# Designing a minibinder against a bacterial AMP-dependent synthetase/ligase domain-containing protein

The target was a bacterial AMP-dependent synthetase/ligase domain-containing protein.

Target sequence: MPLPGVTPFPPEFAARYRARGYWEDRPLIAHFLDVFDAYADRVAVVDDEGSYTYAQLAAASERVALNLLDLGLRPADRVVVQLPNTRRFASLYFALQRIGAIPIMALPSHRYRELRQFTGLSGAVAAAAPARTKDADFGELHRRVRADHPHLRLSILQGGHPGPAEGCISLEALHEREPSGHTAADLERIVRL

Starting binder sequence: SDLTVLVFPLPDDDDDEEERRYFVIFHFVNGKNFYEGFVIVDKKDIKEVIDDARDLAEELSSS

Co-folded model of the target and the binder:
């Protein structure tokens, strides 16, 4: 079954694509949890600064997921994601899947106009981006978008101030904080939905 | 129009690079509709899967 808030495909398309093996009935995260367990010691993700094994990816995604629940994210929440392809992007992506949140993928080149539009149309409660690029300050861009769409209450900024403070937290802090309000059992209940 | 495809390799127990398996995940947004799908395929089939996902996105956009 698709996650809450995900649109079901029309039945004839779903049947066609299942027959080709293109679409599974289980949630995506259920398959990844099987892979994380089956291949725990194998390398899963490599970036310029390091790597995760599948066990490390599982642990990082769990910690990030629990911290996102502590920060008030819930199943079916939308999150605009505009991050480079690093290991912390991977652990955030799977954390969103573990809490049943829906990623709205944005291009690296998108700025205020596009982010305002995506946030407005999707109702996204959070956005993740690099804190700064050569031509942009995403903390400032997110504050501008939030002025138009107050439902955007959390900025997750790669390389930003650790936080949480004033609606901002760094991606790195999400990976380092001790979660306190939720447990692995809460995540398991979401995955079994 | 707003199709994103993510490709994650699976662990390689097979030395044949063309038969290495991948999660191919797609996210498609059309207005307020959010579609999500994935498939596990060999490396040699990734292009076909991406082309099929684009075709699906176009079909859903004209509905």
């Amino acid at each position: 079954m698709p996650l809450p808030g995900v649109t079901p495909f029309p039945p004839e398309f779903a049947a066609r694509y299942r027959a080709r093996g293109y679409w599974e009935d289980r949630p995506l995260i259920a398959h990844f949890l099987d892979v994380f367990d089956a291949y725990a010691d194998r390398v899963a993700v490599v970036d310029d600064e390091g790597s995760y094994t599948y066990a490390q990816l599982a642990a990082a995604s769990e910690r990030v997921a629990l911290n996102l629940l502590d920060l008030g994210l819930r199943p079916a929440d939308r999150v605009v994601v505009q991050l480079p392809n690093t290991r912390r992007f991977a652990s955030l992506y799977f954390a969103l899947q573990r809490i049943g949140a829906i990623p709205i993928m944005a291009l690296p080149s998108h700025r205020y106009r596009e982010l305002r539009q995506f946030t407005g149309l999707s109702g996204a409660v959070a956005a993740a981006a690099p804190a700064r690029t050569k031509d942009a300050d995403f903390g400032e861009l997110h504050r501008r978008v939030r002025a138009d769409h107050p439902h955007l209450r959390l900025s997750i900024l790669q390389g930003g101030h650790p936080g949480p403070a004033e609606g901002c937290i760094s991606l790195e802090a999400l990976h380092e904080r001790e979660p306190s309000g939720h447990t692995a059992a809460d995540l398991e209940r979401i995955v079994r939905l | 129009s707003d199709l994103t495809v993510l490709v994650f390799p699976l662990p390689d127990d097979d030395d044949d690079e063309e038969e290495r398996r991948y999660f191919v995940i797609f996210h498609f947004v059309n207005g307020k509709n959010f579609y999500e799908g994935f498939v596990i395929v060999d490396k040699k089939d990734i292009k076909e899967v991406i082309d099929d996902a684009r075709d699906l996105a176009e079909e859903l956009s004209s509905s």

Every structure and outcome here was a prediction, with no laboratory measurement of binding behind it.

## The binder's sheet and the helix beside target Arg20

Round 1 applied L6M+E59K to the starting binder, the initial working design, and predicted affinity was lower. In the binder's first strand, Met6 lay against target Phe89 and Tyr93, as leucine had. Lys59 in the helix only grazed target Glu12, while binder Phe34 lost a hydrogen bond to target Thr7 and its packing on Arg78 and Ile102. Those distant losses may have mattered more than either local change.

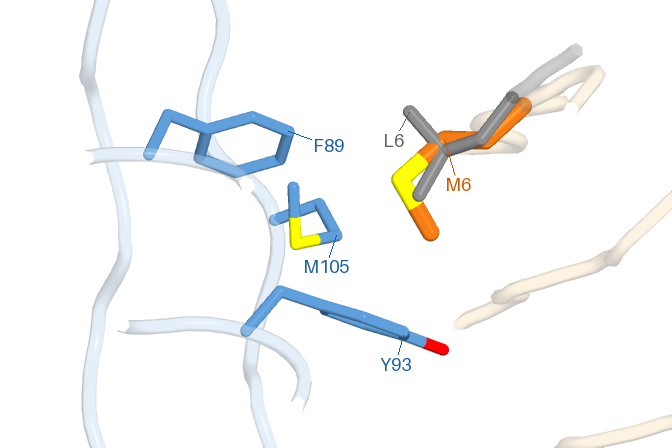
L6M is shown with target Phe89, Tyr93 and Met105, with the old side chain gray, the new one orange and target residues blue. Only one of the repeated predictions is pictured each time, with dashes for its possible hydrogen bonds; the text follows the consensus of the predictions, so the two can differ.

In round 2, E36L+D52P was expected to hurt. Binder Glu36, in the third strand, had lightly touched target residues including Val6 and Gln97, and Asp52 in the helix had formed a salt bridge with target Arg20. The variant could not be placed reliably, so its contacts were unknown. Proline lacks a backbone amide hydrogen and might have disrupted the helix.

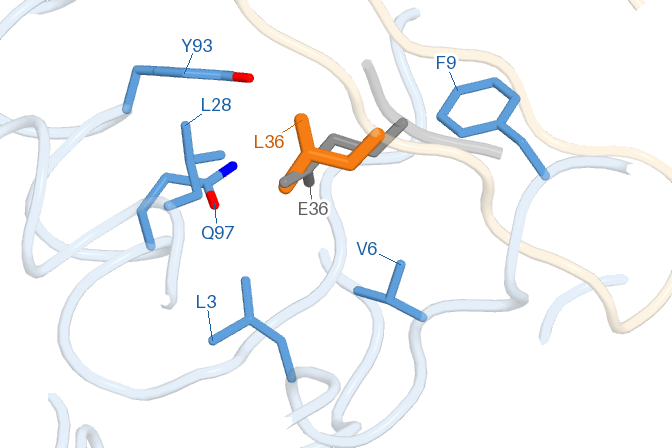
E36L is shown among target Leu3, Val6, Phe9, Leu28, Tyr93 and Gln97.

Round 3, F23Y+F34L+D52A, left predicted affinity about the same and was not kept. Binder Tyr23, in the second strand, hydrogen-bonded to target His31 and packed on Leu28 in place of Phe32 and Val35. The smaller Leu34 retained backbone pairing with target Thr7 but let go of Ile102 and Ser122. Ala52 exchanged the salt bridge for packing on target Tyr17. Gains and losses apparently balanced, suggesting that the bridge was dispensable in this combination.

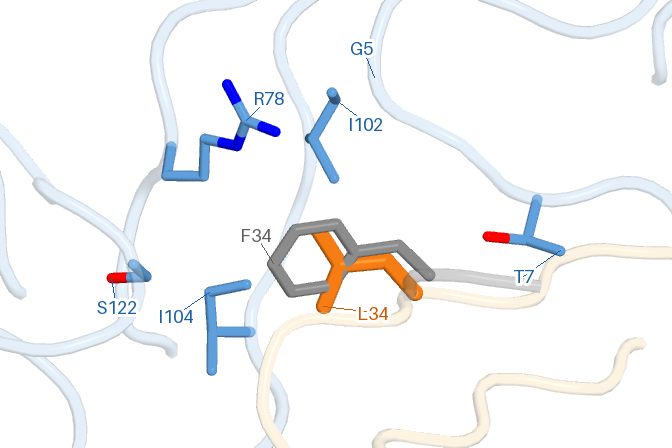
F34L is shown with target Gly5, Thr7, Arg78, Ile102, Ile104 and Ser122.

With N33G+D52Q in round 4, the modelled interface deteriorated. The binder's loop residue Asn33 had rested on target Thr7, which glycine only brushed, and neighboring Phe34 lost a hydrogen bond to that threonine. Gln52 lay on target Tyr17 but had no charge to pair with Arg20. Either site could have contributed.

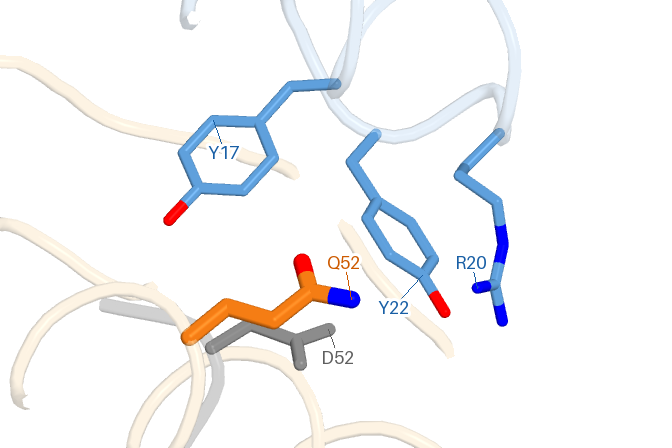
D52Q is shown beside target Tyr17, Arg20 and Tyr22.

Round 5 introduced P11K+N33V+F38K, which was predicted to destabilize the complex. Binder Pro11 had sat in a loop against target Tyr39, Arg42 and Tyr54, Asn33 against target Thr7, and third-strand Phe38 against target Leu28 and His31. No dependable bound arrangement emerged. Exchanging packed rings for flexible, charged lysines was a plausible cost, especially near an arginine.

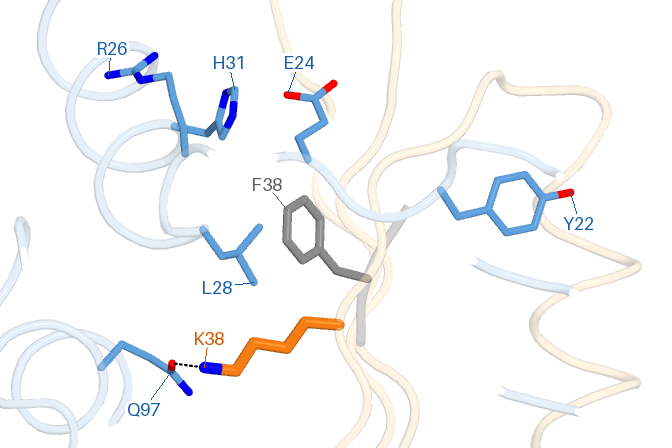
F38K is shown with target Tyr22, Glu24, Arg26, Leu28, His31 and Gln97.

L6F+E59R+L60H gave lower predicted affinity in round 6. Binder Leu6 had fitted against target Phe89 and Tyr93, whereas in the helix Glu59 had no steady partner and Leu60 only skimmed target Pro10. Phenylalanine might have crowded the aromatic patch, but the variant's position was too uncertain to confirm this.

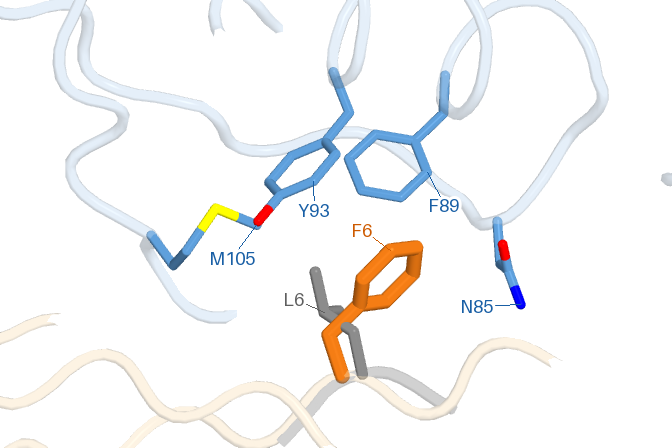
L6F is shown near target Asn85, Phe89, Tyr93 and Met105.

## The binder's strands and the target's N-terminal stretch

Round 7 brought F34P+E36Q+F38H to the third strand, and the modelled interface improved. Binder Pro34 covered less of the target than phenylalanine had, but kept packing on Ile102 and backbone pairing with Thr7. Where Glu36 had made only glancing contacts, Gln36 packed on target Val6 and hydrogen-bonded to Gln97. Binder His38 still rested on target Leu28, though no longer on His31.

A neutral amide can both donate and accept hydrogen bonds and is easier to bury than a carboxylate, so glutamine plausibly suited these largely nonpolar surroundings. Its contribution was not isolated, however. All three replacements entered the working design.

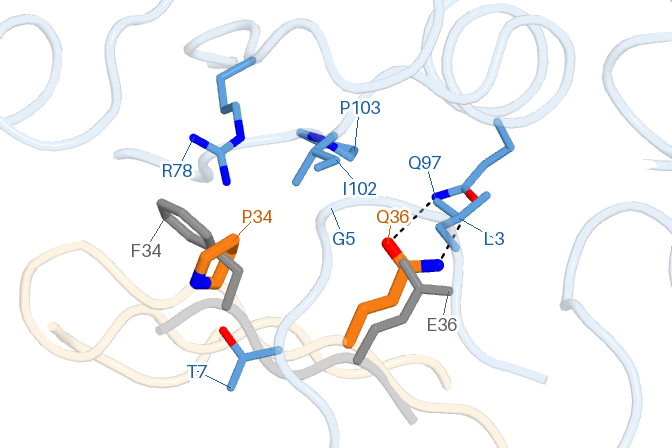
F34P and E36Q are shown with target residues including Thr7, Arg78, Gln97 and Ile102.

In round 8, G31L+L56M+E59M was predicted to destabilize the complex. Binder Leu31 stayed at the fringe, like the loop glycine before it. In the helix, Met56 spread across target Phe9, Pro10, Phe13 and Tyr17, and Met59 gained a partner in Phe13. Meanwhile, binder Asp52 lost its bridge to target Arg20, Gln36 left target Val6, and Leu60 left target Pro10. The added nonpolar contact apparently did not compensate.

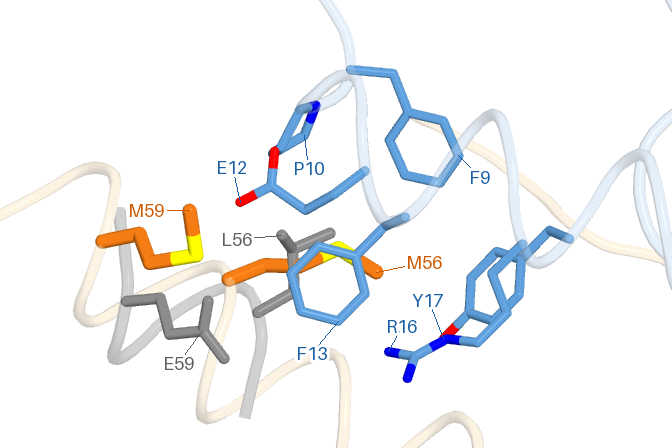
L56M and E59M are shown with target Phe9, Pro10, Glu12, Phe13, Arg16 and Tyr17.

Round 9 tested D2E+F26S+H27Y, and predicted affinity was far lower. Binder Asp2 had scarcely reached target Leu107, but the second-strand residues had been well engaged. Phe26 had packed on target Phe9, and His27 had hydrogen-bonded to target Tyr93 while lying against it, Pro103 and Met105. The variant yielded no trustworthy pose. Removing one ring and enlarging its neighbor could have spoiled the fit on both faces of the strand.

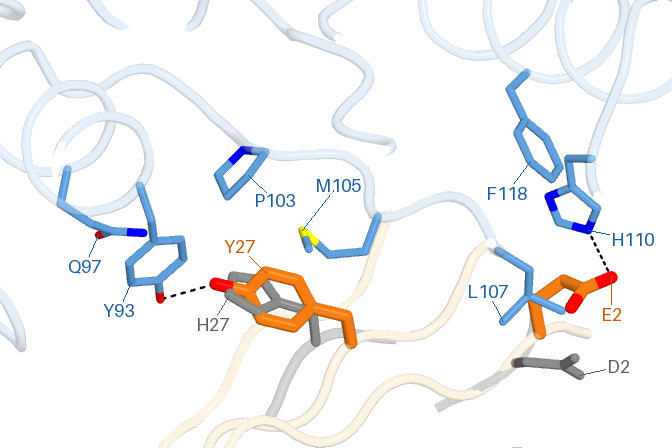
H27Y and D2E are shown with target residues including Tyr93, Pro103, Met105 and Leu107.

The replacements of round 10, L10F+Y35Q, were expected to hurt. Binder Phe10 met target Val35 just as the loop leucine had. Binder Tyr35 had lain along target Thr7, Pro8 and Phe9, whereas glutamine touched Thr7 and Pro10 and hydrogen-bonded to the Pro8 backbone. Binder Leu56 also came away from target Phe9, so the new hydrogen bond may have been a poor trade for covering that ring.

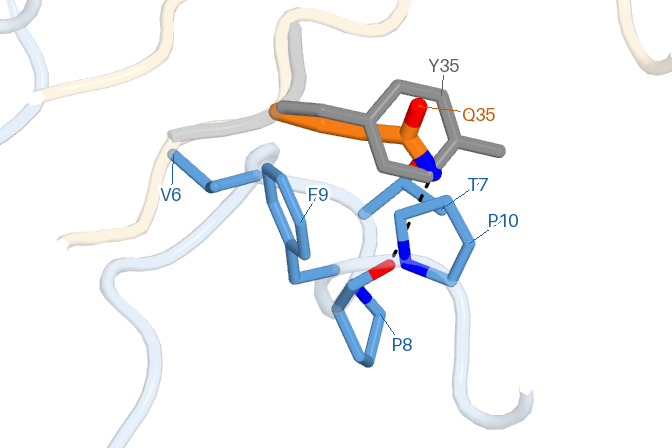
Y35Q is shown along target Val6, Thr7, Pro8, Phe9 and Pro10.

## The nonpolar patches around target Phe118 and Phe13

V29L+N33G, in round 11, was predicted to stabilize the complex. In the binder's second strand, Val29 had packed only on target Ile104, while the longer leucine also reached Phe118, Leu121 and Ser122. Gly33 brushed target Thr7 as asparagine had, and the backbone of binder Lys32 gained a hydrogen bond to it.

Fuller coverage of the nonpolar patch was a likely explanation, although glycine might also have eased the turn. N33G had appeared in an unfavorable pair in round 4, and its own effect remained unresolved. Both replacements were carried forward.

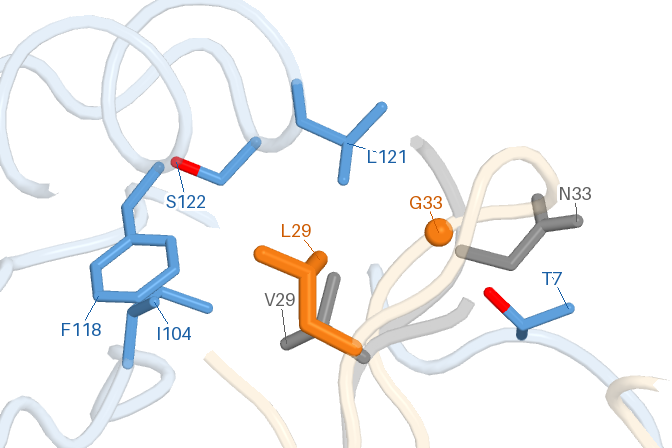
V29L and N33G are shown with target Thr7, Ile104, Phe118, Leu121 and Ser122.

Round 12 made the replacements I25L+L29I, and the modelled interface deteriorated. Both second-strand positions kept their target partners: Leu28 and Tyr93 for binder residue 25, and Ile104, Phe118, Leu121 and Ser122 for residue 29. The contacts therefore did not explain the result. Leucine and isoleucine branch at different carbons, which might have altered the closeness of the fit.

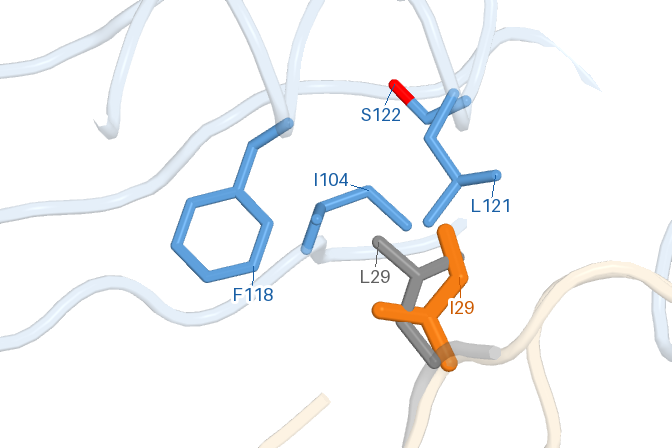
L29I is shown against target Ile104, Phe118, Leu121 and Ser122.

In round 13, A53G+L56I was expected neither to help nor to hurt. Binder helix position 53 had no lasting target contact before or after. Ile56 retained leucine's packing on target Phe9, Phe13 and Tyr17 and added Pro10. Elsewhere, hydrogen bonds appeared at target Tyr22 and disappeared at Thr7, perhaps cancelling out. The working design stayed as it was.

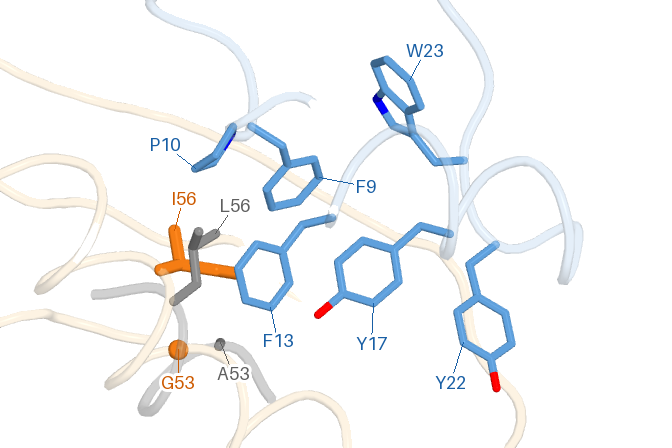
L56I and A53G are shown with target Phe9, Pro10, Phe13, Tyr17, Tyr22 and Trp23.

## The loop near target Tyr39 and Arg42, and the adjoining sheet

Round 14 combined L10Q+P11Q+Q36S, and the modelled interface deteriorated sharply. In the binder's loop, Gln10 barely reached target Val35, on which leucine had packed. Gln11 packed on target Tyr39 and made a backbone hydrogen bond to it, but gave up proline's contacts with Val35 and Tyr54. Ser36 kept target Val6 without bonding to Gln97, presumably being too short. The binder's first strand also lost packing, so the damage seemed widely spread.

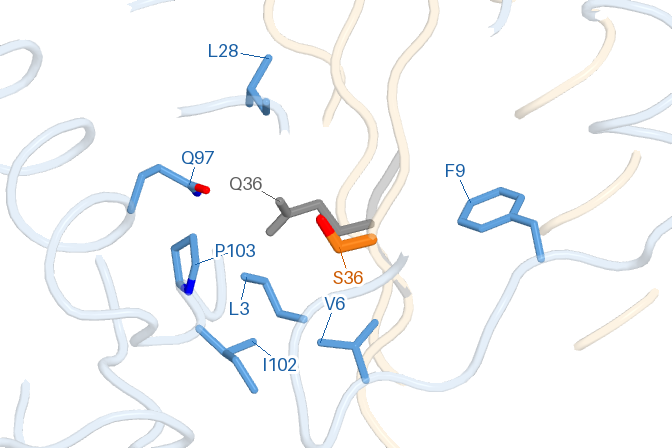
Q36S is shown among target residues including Val6, Phe9, Leu28 and Gln97.

P11G+D13Y+H27K, in round 15, was predicted to destabilize the complex severely. Binder Gly11 made a backbone hydrogen bond to target Tyr54 but offered none of proline's packing. Binder Asp13 had hydrogen-bonded to target Tyr39, whereas its tyrosine replacement merely grazed Val43. Lys27 held on to target Pro103 and Met105, yet lost histidine's hydrogen bond and packing with Tyr93. As in round 9, replacing His27 accompanied a large setback, though it never changed alone.

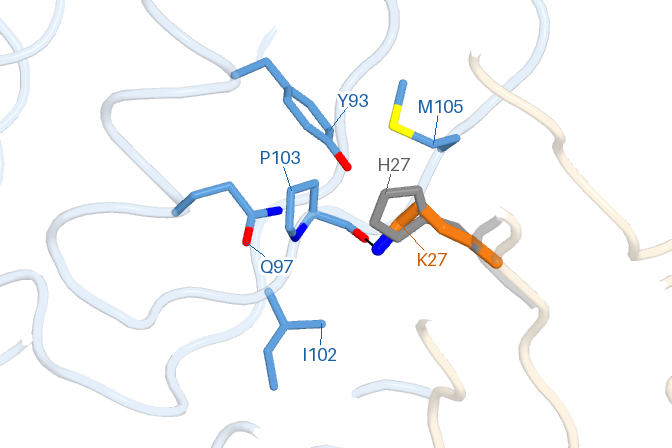
H27K is shown with target Tyr93, Gln97, Ile102, Pro103 and Met105.

After D12S+D45E in round 16, predicted affinity was higher. Binder Ser12 kept the backbone hydrogen bond that aspartate had made to target Arg42, and binder Asp15 now formed a salt bridge with that arginine. In the helix, Glu45 lightly touched target Tyr22, where Asp45 had lacked a steady contact. New hydrogen bonds also joined binder His38 to target Trp23 and binder Asp52 to target Tyr17.

Removing one charge from a very acidic loop may have let another take up a better position, although the two replacements were not tested separately. Both joined the working design.

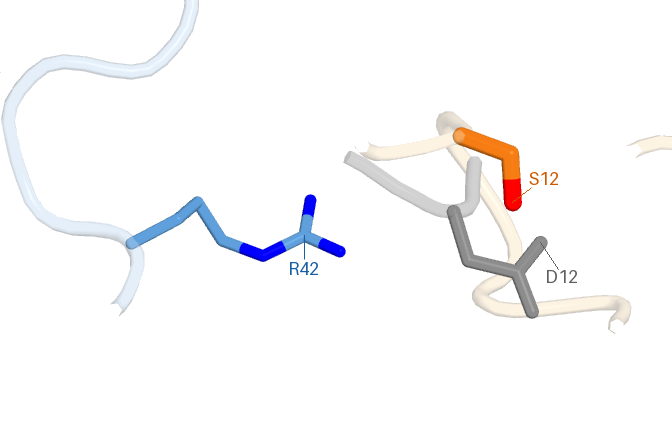
D12S is shown beside target Arg42.

Round 17 tried P9E+L60R, which was expected to hurt. At the end of the binder's first strand, Glu9 made a backbone hydrogen bond to target Tyr54, which proline had only skimmed. Arg60, however, lost leucine's packing on target Pro10. Binder Pro34 and Tyr35 also shed contacts with target Thr7, Arg78 and Phe9, suggesting that a looser hold around the target's N-terminal stretch outweighed the gains.

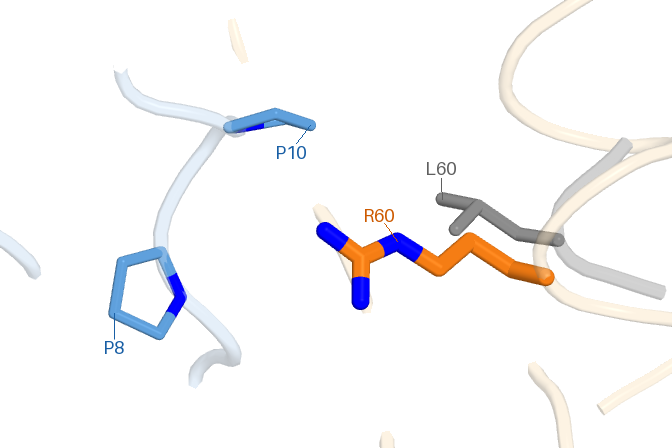
L60R is shown near target Pro8 and Pro10.

With F23I+Q36I in round 18, predicted affinity was much lower. Binder Ile23 kept phenylalanine's target partners, Leu28, His31 and Phe32, though with a smaller side chain. Ile36 still packed on target Val6, but its side chain could not hydrogen-bond to Gln97. That bond had also vanished in round 14, which was consistent with its mattering, but the loss of the aromatic ring could have contributed too.

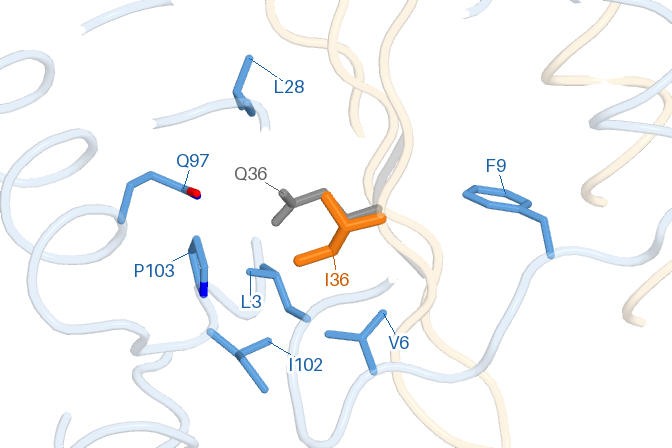
Q36I is shown among target residues including Val6, Gln97, Ile102 and Pro103.

## The interface as a whole

The best design was the working design from round 16, carrying D12S+V29L+N33G+F34P+E36Q+F38H+D45E. Its predicted affinity was far higher than that of the starting binder, and its interface was modelled with confidence.

Final binder sequence: SDLTVLVFPLPSDDDDEEERRYFVIFHFLNGKGPYQGHVIVDKKEIKEVIDDARDLAEELSSS

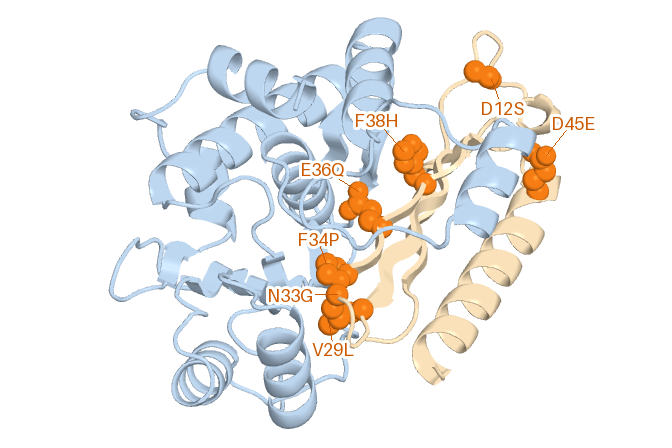
The final complex is shown with the target pale blue, the binder pale orange and the side chains that differ from the start as orange spheres.

The predictions favored a binder sheet presenting well-fitted nonpolar side chains, although replacements always came in groups and preferences at single positions remained inferences. Binder Leu6, Phe8, Phe23 and Ile25 covered the target's Leu28, Phe32, Phe89, Tyr93 and Phe94. Leucine at binder position 29 reached the target patch of Ile104, Phe118 and Leu121. Aromatic residues at binder positions 26 and 35, with aliphatic ones at 56 and 60, covered target Phe9, Pro10 and Phe13, while binder Leu10 and Pro11 lay against target Val35, Tyr39 and Tyr54.

Within this packing, the predictions favored particular polar partners: binder His27 for target Tyr93, binder Gln36 for target Gln97, and the backbone around binder Pro34 for target Thr7. Acidic side chains suited the target's arginines, with binder Asp15 meeting target Arg42 and binder Glu48 and Asp52 meeting target Arg20.

The predictions disfavored combinations that replaced binder Pro11, His27 or Gln36, removed the aromatic rings at positions 23, 26 or 35, put positive charges at the packed positions 38 or 60, or placed proline within the helix. Extra nonpolar bulk did not reliably help, and even swapping leucine and isoleucine in the second strand lowered predicted affinity, so the favored side chains were those that matched each target patch in shape as well as chemistry.